# Mutating a minibinder against a DUF5130 domain-containing protein

Our target is a DUF5130 domain-containing protein from Nocardioides.

Target sequence: MPSGELTPRQRAEIDKAIRFAEQVSRFEFSVFRGIAQGDPARYARMLHAALVAPARSVLILVDPTVRALEVVTGAEVRRHLPDRQVELAVLAMQTLFSEGDEVGGLVRGIAMLAEHATPQNTLHAGP

Starting minibinder: MTIEELKEEIKELRKELAELIKEKVKLMKNGDNDGEEERIFKKMNKVMDEIEELEEEVREKEE

A model of the two together, with the target as the first chain:
Amino acid sequence: MPSGELTPRQRAEIDKAIRFAEQVSRFEFSVFRGIAQGDPARYARMLHAALVAPARSVLILVDPTVRALEVVTGAEVRRHLPDRQVELAVLAMQTLFSEGDEVGGLVRGIAMLAEHATPQNTLHAGP
Amino acid sequence: MTIEELKEEIKELRKELAELIKEKVKLMKNGDNDGEEERIFKKMNKVMDEIEELEEEVREKEE
Repeated sequence: MPSGELTPRQRAEIDKAIRFAEQVSRFEFSVFRGIAQGDPARYARMLHAALVAPARSVLILVDPTVRALEVVTGAEVRRHLPDRQVELAVLAMQTLFSEGDEVGGLVRGIAMLAEHATPQNTLHAGP
Repeated sequence: MTIEELKEEIKELRKELAELIKEKVKLMKNGDNDGEEERIFKKMNKVMDEIEELEEEVREKEE
């Protein structure tokens, strides 16, 4: 997947999804889009570990240069968000990425993760 | 070490990792002398190994 920088509109759409997810779930969401150093899964764990509040944080790493997508959840997040639900969100994002819709994939993935981590069953964000 | 002492050390290591990541990103933007960038990445890995080892100790003590 060729990648350029996200446009301001694309970044705003992702930021809106993040803000909504944080409001409904009470967890923090971060998206890193860039070049992973070394193994992407391990690099994502490093980035997550360096967050202000890792236990309450979800980090999504996208490296378009090697087509990597990683999701890391803190211990508090995992009490509400089972691994199976994370795997489903990853699959949804991968599917939309393969169709060329990176922003839609991220928005949908963030919404799916927040939905399971909240008492609310309905998400407002869509592709 | 007690669980509280382990958690405090993990917190300090995470701060160190955050600073190393900031430095690595700055060097990547400047782009020219890969030796320093590689040194910092090796230190990031060492710090992360320490974090993971301490996190395992906390998990074992909490069980």

Every structure and outcome here comes from computation, and no affinity has been measured.

## Round 1: R14K and M44L

We begin with R14K and M44L, and the modelled interface deteriorates sharply. In the parent sequence, Arg14 on the binder's first helix rests against target Ala49 and Pro54, while Met44 on its second helix meets target Met46. The variant cannot be placed reliably on the target. Both mutations keep the general chemistry of the side chain, and we cannot tell which does the damage. Neither is kept.

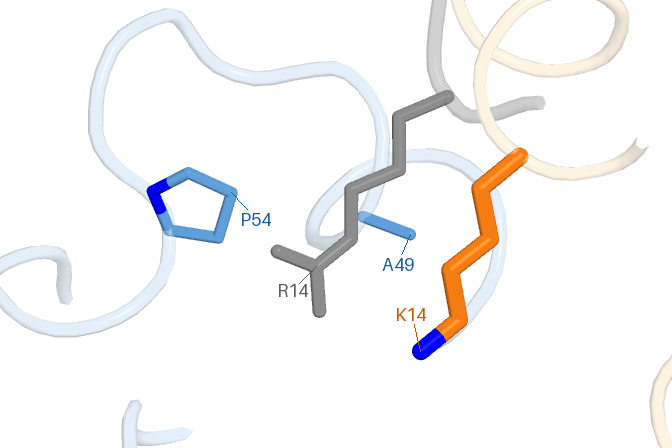
R14K beside target Ala49 and Pro54, with the old side chain in gray, the new one in orange and target residues in blue. Throughout, dashed lines are the polar contacts of just the one model drawn; the discussion ignores those that don't recur across predictions.

## Round 2: F41N

With F41N alone, the modelled interface deteriorates greatly. Binder Phe41, on the second helix, lies against target Gln37, Gly38 and Tyr43, where a loop meets a helix. With asparagine there, no dependable pose emerges. A small polar amide probably cannot cover the surface that the broad ring does, so phenylalanine stays.

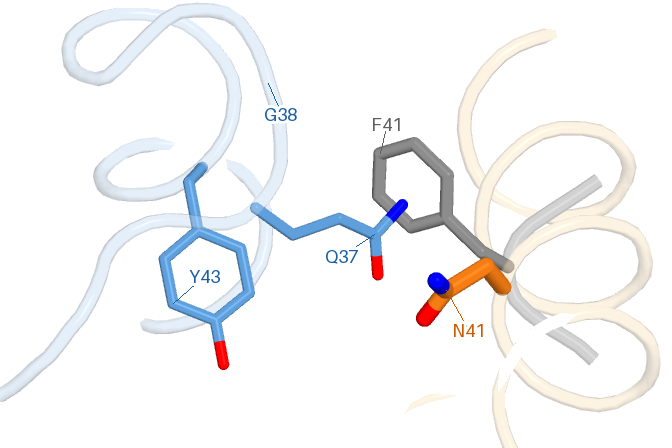
F41N with target Gln37, Gly38 and Tyr43.

## Round 3: R14V, A18L, M28H and M44L

R14V, A18L, M28H and M44L arrive together, and the modelled interface deteriorates severely. Binder Arg14, Ala18 and Met44 normally touch target Ala49 and Pro54, Ala50, and Met46 respectively, whereas Met28 has no lasting partner. The variant's position is too uncertain to read contacts from. Leucine might crowd target Ala50, or valine might be too short at position 14, but neither idea is tested alone. We discard the set.

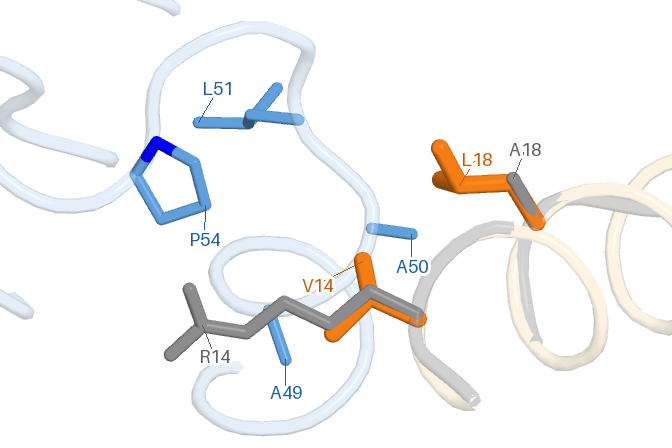
R14V and A18L, with the variant laid onto the earlier design's pose, near target Ala49, Ala50, Leu51 and Pro54.

## Round 4: N45H and E52A

Next come N45H and E52A, which bring a large deterioration in the modelled interface. On the parent's second helix, Asn45 hydrogen bonds to target Arg42 and touches Met46, and Glu52 forms salt bridges with target Arg42 and Arg45. The variant finds no convincing placement. Changing both partners of this positive patch at once may be too much, and the parent sequence stands.

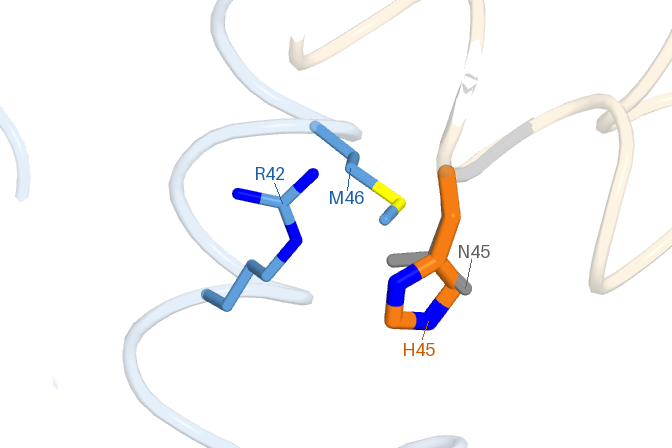
N45H, with the variant laid onto the earlier design's pose, beside target Arg42 and Met46.

## Round 5: M28K

The single mutation M28K improves the modelled interface greatly. Met28, on the binder's first helix, has no consistent contact, and its replacement only grazes target Ile35. Nearby, binder Lys24 gains a hydrogen bond to target Tyr43. Lysine may suit this partly exposed edge better than a greasy methionine, though such modest contact changes hardly explain so large a gain. This becomes the parent sequence.

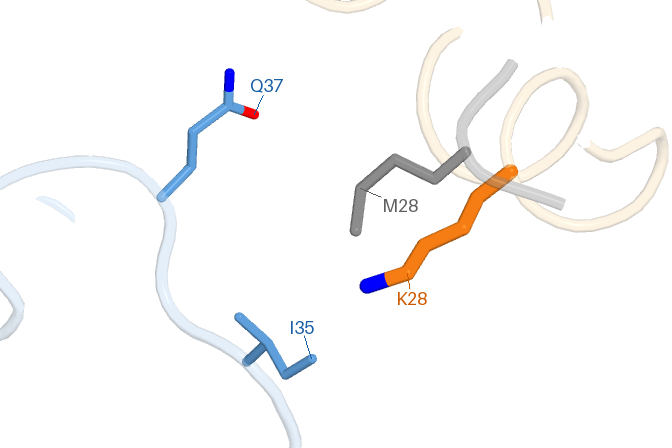
M28K near target Ile35 and Gln37.

## Round 6: R14M

Under R14M, the modelled interface deteriorates steeply. Where binder Arg14 lies against target Ala49 and Pro54, methionine only brushes target Arg45 and Ala49.

The rest of the binder seems to shift. Its Ile21 trades target Leu47 for Met46 and Ala50, its Leu17 leaves Ala50, and its Lys24 stops leaning on Gln37. A new salt bridge from binder Glu55 to target Arg45 does not compensate. A long nonpolar chain is apparently not enough at position 14, and we keep arginine.

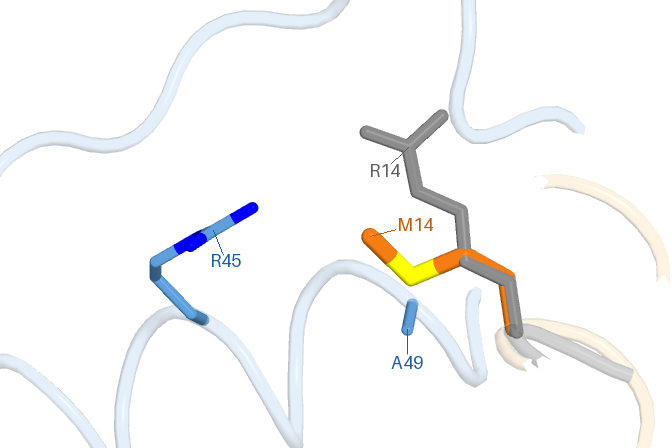
R14M, with the old binder laid onto the new pose, beside target Arg45 and Ala49.

## Round 7: F41L and M48L

Pairing F41L with M48L makes the modelled interface deteriorate heavily. Binder Phe41 now spans target Gln37, Gly38, Tyr43 and Met46, but leucine reaches only Gln37. Binder Leu48 retains methionine's contacts with target Arg42, Arg45 and Met46, missing just Ala49. The hydrogen bond from binder Lys24 to target Tyr43 and the salt bridge from binder Glu52 to target Arg42 also vanish. Given round 2, the missing ring is the likelier cause, although the pair is not separated. Both are dropped.

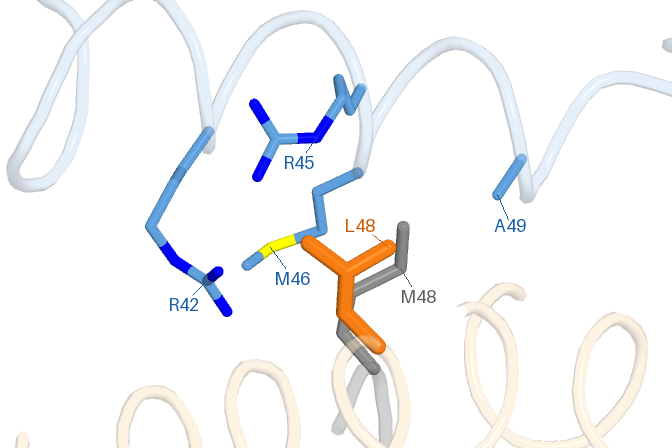
M48L among target Arg42, Arg45, Met46 and Ala49.

## Round 8: R14Q and L17M

With R14Q and L17M, the modelled interface improves. The binder's new residues have the same partners as the old: Gln14 meets target Ala49 and Pro54, and Met17 meets target Met46 and Ala50. Elsewhere, binder Lys24 loses its packing against target Gln37, and binder Met48 slips off target Ala49.

These contacts do not explain the gain. Glutamine may fit here while bringing less positive charge to an arginine-rich face, but we cannot credit either mutation alone. Both enter the parent sequence.

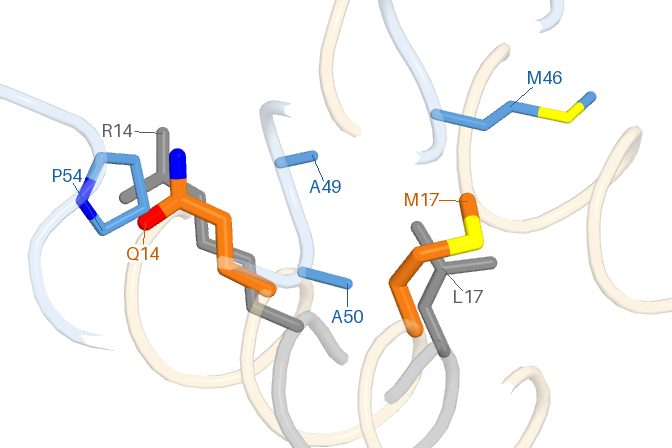
R14Q and L17M with target Met46, Ala49, Ala50 and Pro54.

## Round 9: K24H, D34E, N45D and M48L

Now we take K24H, D34E, N45D and M48L, and the modelled interface improves. Binder Asp45 keeps asparagine's backbone hydrogen bond with target Arg42 and its contact with Met46, and now forms a salt bridge with Arg42, while binder Glu52 loses its own bridge to that arginine. Binder Leu48 touches target Arg42, Arg45 and Met46, just as methionine does.

On the first helix, His24 rests on target Gln37, giving up lysine's hydrogen bonds to Gln37 and Tyr43. Binder Lys28 now hydrogen bonds to Gln37, and binder Ile21 picks up target Met46. Binder position 34 has no stable contact before or after. The new charge pair is a plausible contributor, but the credit belongs to the group, and all four are carried forward.

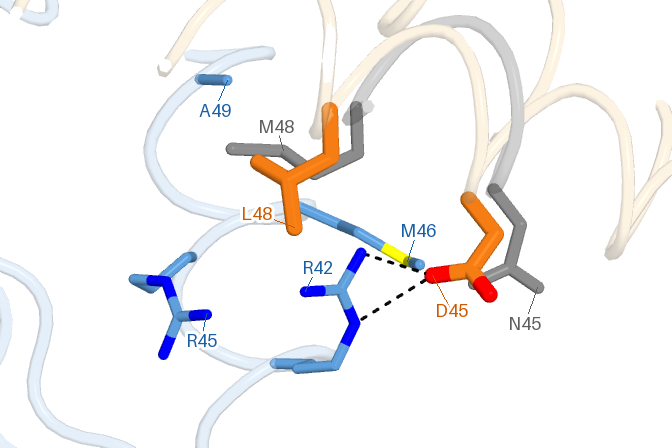
M48L and N45D with target Arg42, Arg45, Met46 and Ala49.

## Round 10: M17F, A18V, I21T and F41R

The combination of M17F, A18V, I21T and F41R causes the modelled interface to deteriorate drastically. In the parent sequence, Met17, Ala18 and Ile21 together cover target Met46, Leu47 and Ala50, and Phe41 meets target Gln37, Tyr43 and Met46. The variant has no trustworthy pose. Added bulk, added polarity and the loss of Phe41 could each disturb this largely nonpolar centre. None is retained.

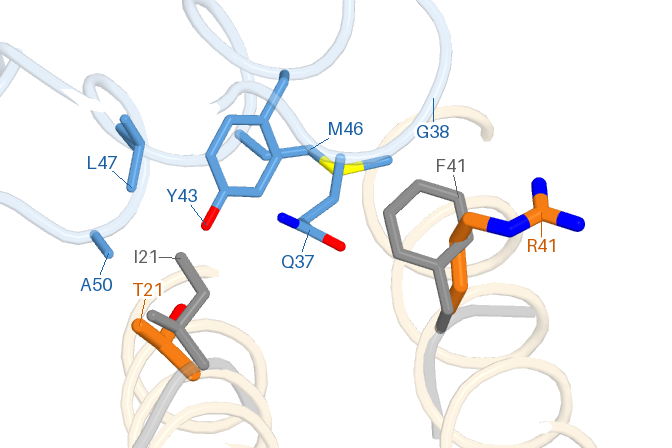
F41R and I21T, with the variant laid onto the earlier design's pose, near target Gln37, Gly38, Tyr43, Met46, Leu47 and Ala50.

## Round 11: M17L and K22A

M17L with K22A leaves the modelled interface essentially unchanged. Binder Leu17 touches target Met46 as methionine does, and position 22 has no regular partner either way. Some packing is lost, between binder Gln14 and target Pro54, binder Phe41 and target Tyr43, and binder Leu48 and target Arg42, with little apparent cost. Either hydrophobic residue seems acceptable at position 17, and we stay with the parent sequence.

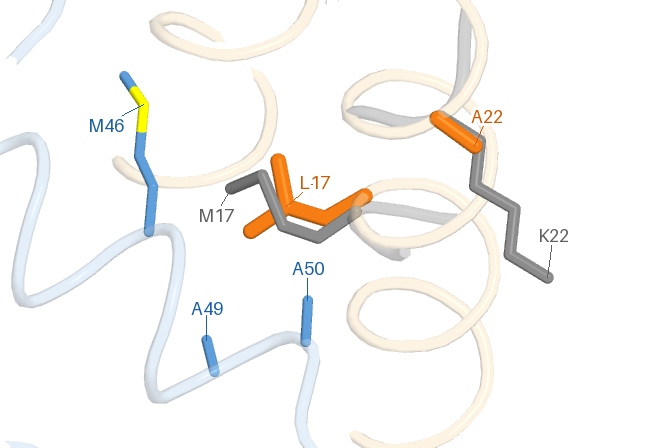
M17L and K22A, shown with target Met46, Ala49 and Ala50.

## Round 12: L48D

When we make L48D, the modelled interface deteriorates. Binder Leu48 lies against target Arg42, Arg45 and Met46. Aspartate forms salt bridges with both arginines and still touches Arg45 and Met46, but no longer packs against Arg42. Binder Met17 gains target Ala49, and binder Lys7 comes near the like charge of target Arg79.

Why don't the salt bridges help? Arginine has a hydrocarbon stem as well as a charged tip, and covering those stems and Met46 may be worth more than pairing a partly buried charge. Leucine stays.

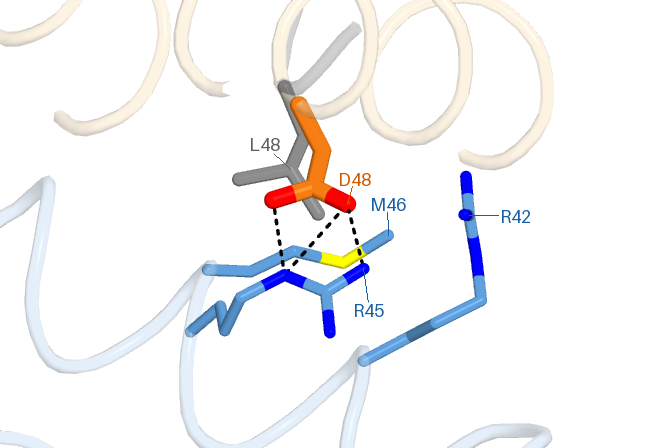
L48D among target Arg42, Arg45 and Met46.

## Round 13: Q14R and D45S

After Q14R and D45S, the modelled interface holds about level. Binder Arg14 takes over glutamine's contacts with target Ala49 and Pro54. Binder Ser45 keeps the backbone hydrogen bond with target Arg42 and replaces the salt bridge with a hydrogen bond, while both it and binder Ile21 lose target Met46. Unless the mutations offset each other, neither Gln14 nor that salt bridge appears essential. The parent sequence is retained.

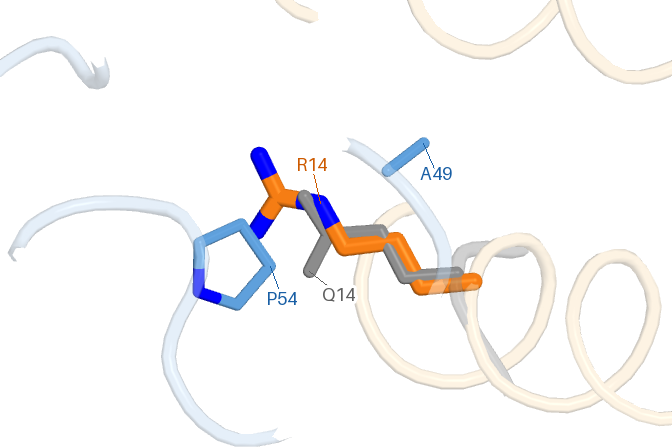
Q14R beside target Ala49 and Pro54.

## Round 14: I21R

I21R makes little difference to the modelled interface. Binder Ile21 touches target Met46 and Leu47, while arginine lies along Leu47 and Ala50 and hydrogen bonds to target Tyr43. Binder Met17 gains target Ala49 and Ala50, binder Gln14 loses Ala49, and the hydrogen bond to target Gln37 passes from binder Lys28 to His24. Arginine's stem probably stands in for isoleucine while its tip finds a polar partner. With no clear gain, we keep isoleucine.

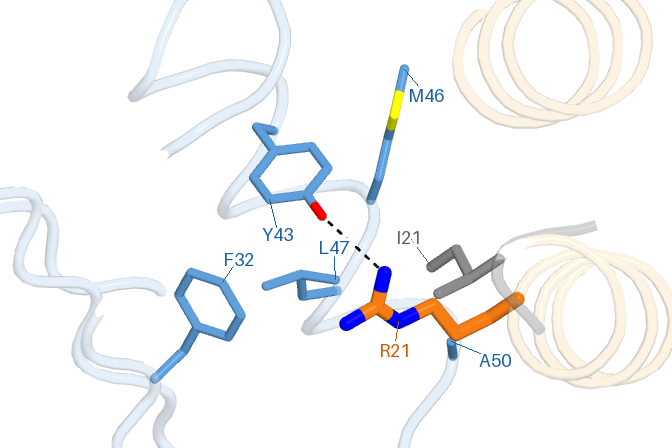
I21R with target Phe32, Tyr43, Met46, Leu47 and Ala50.

## Round 15: M17L, H24K, K28M and L48M

Restoring starting residues through M17L, H24K, K28M and L48M, we see the modelled interface deteriorate. Binder Leu17 adds target Ala50, Met48 adds target Ala49, and Lys24 hydrogen bonds to target Gln37 where histidine rests against it. Binder Glu52 regains its salt bridge to target Arg42 but packs less against Arg45.

Binder Met28, however, loses lysine's hold on Gln37, while binder Gln14 leaves target Pro54 and Ile21 leaves target Met46. A cost from removing Lys28 would agree with round 5, though it is not isolated here. We reject the set.

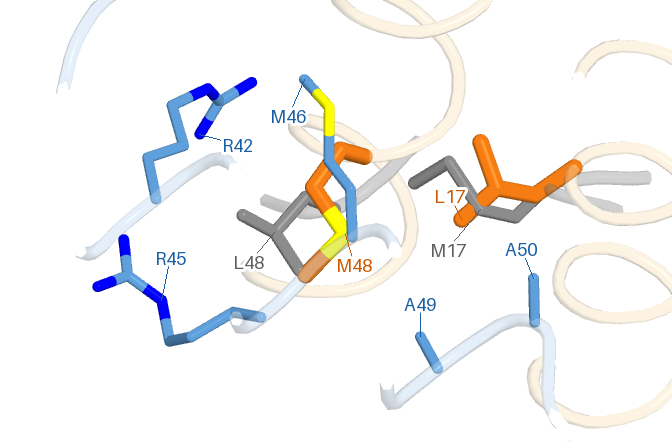
L48M and M17L with target Arg42, Arg45, Met46, Ala49 and Ala50.

## Round 16: I21V and D45E

With I21V and D45E, the modelled interface stays much the same. Binder Val21 keeps target Leu47 and exchanges Met46 for Ala50. Binder Glu45 still touches target Met46 but loses aspartate's bonds to Arg42, perhaps because its longer chain misplaces the charge. Binder Lys28 lets go of target Gln37, while binder His24 gains a hydrogen bond to target Tyr43 and Met17 reaches target Ala49 and Ala50. Gains and losses may balance, and neither mutation is adopted.

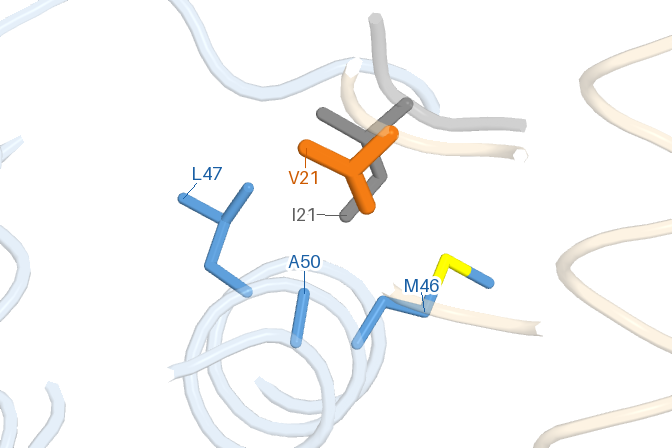
I21V beside target Met46, Leu47 and Ala50.

## The resulting design

The best design is the one from round 9, carrying R14Q, L17M, K24H, M28K, D34E, N45D and M48L. Its modelled interface is greatly improved over the start and is predicted with confidence, although binder Arg59 sits near the like charge of target Arg78.

Final sequence: MTIEELKEEIKELQKEMAELIKEHVKLKKNGDNEGEEERIFKKMDKVLDEIEELEEEVREKEE

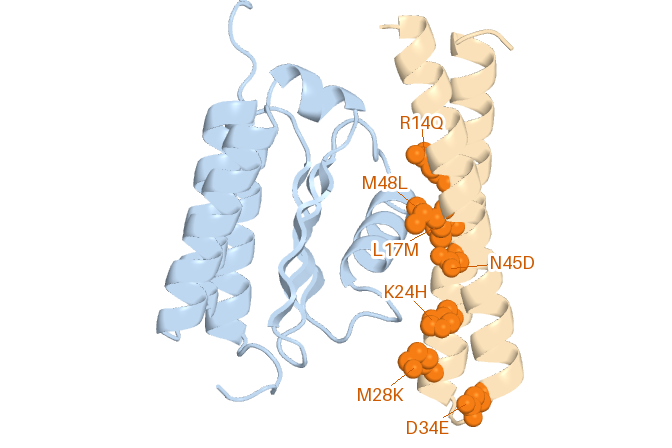
The whole final complex, with the target in pale blue, the binder in pale orange and side chains that differ from the start as orange spheres.

## What this target wants from a binder

The predictions favor nonpolar cover for target Met46, Leu47 and Ala50. On the binder, that means methionine or leucine at 17, alanine at 18, methionine at 44 and a hydrocarbon stretch at 21, where isoleucine, valine and arginine all appear to serve. Positions 18 and 44 change only alongside others, so their requirements are less certain.

Toward target Gln37 and Tyr43, the predictions favor phenylalanine at binder position 41 and lysine over methionine at 28. Against target Ala49 and Pro54, they favor glutamine or arginine at 14. Around target Arg42 and Arg45, the favored arrangement is a hydrophobic binder residue at 48, flanked by Asp49, Glu52 and a fairly tolerant polar position 45.

For predicted binding, avoid losing the ring at 41, placing methionine at 14, or trading the hydrophobic side chain at 48 for aspartate, even though it makes salt bridges.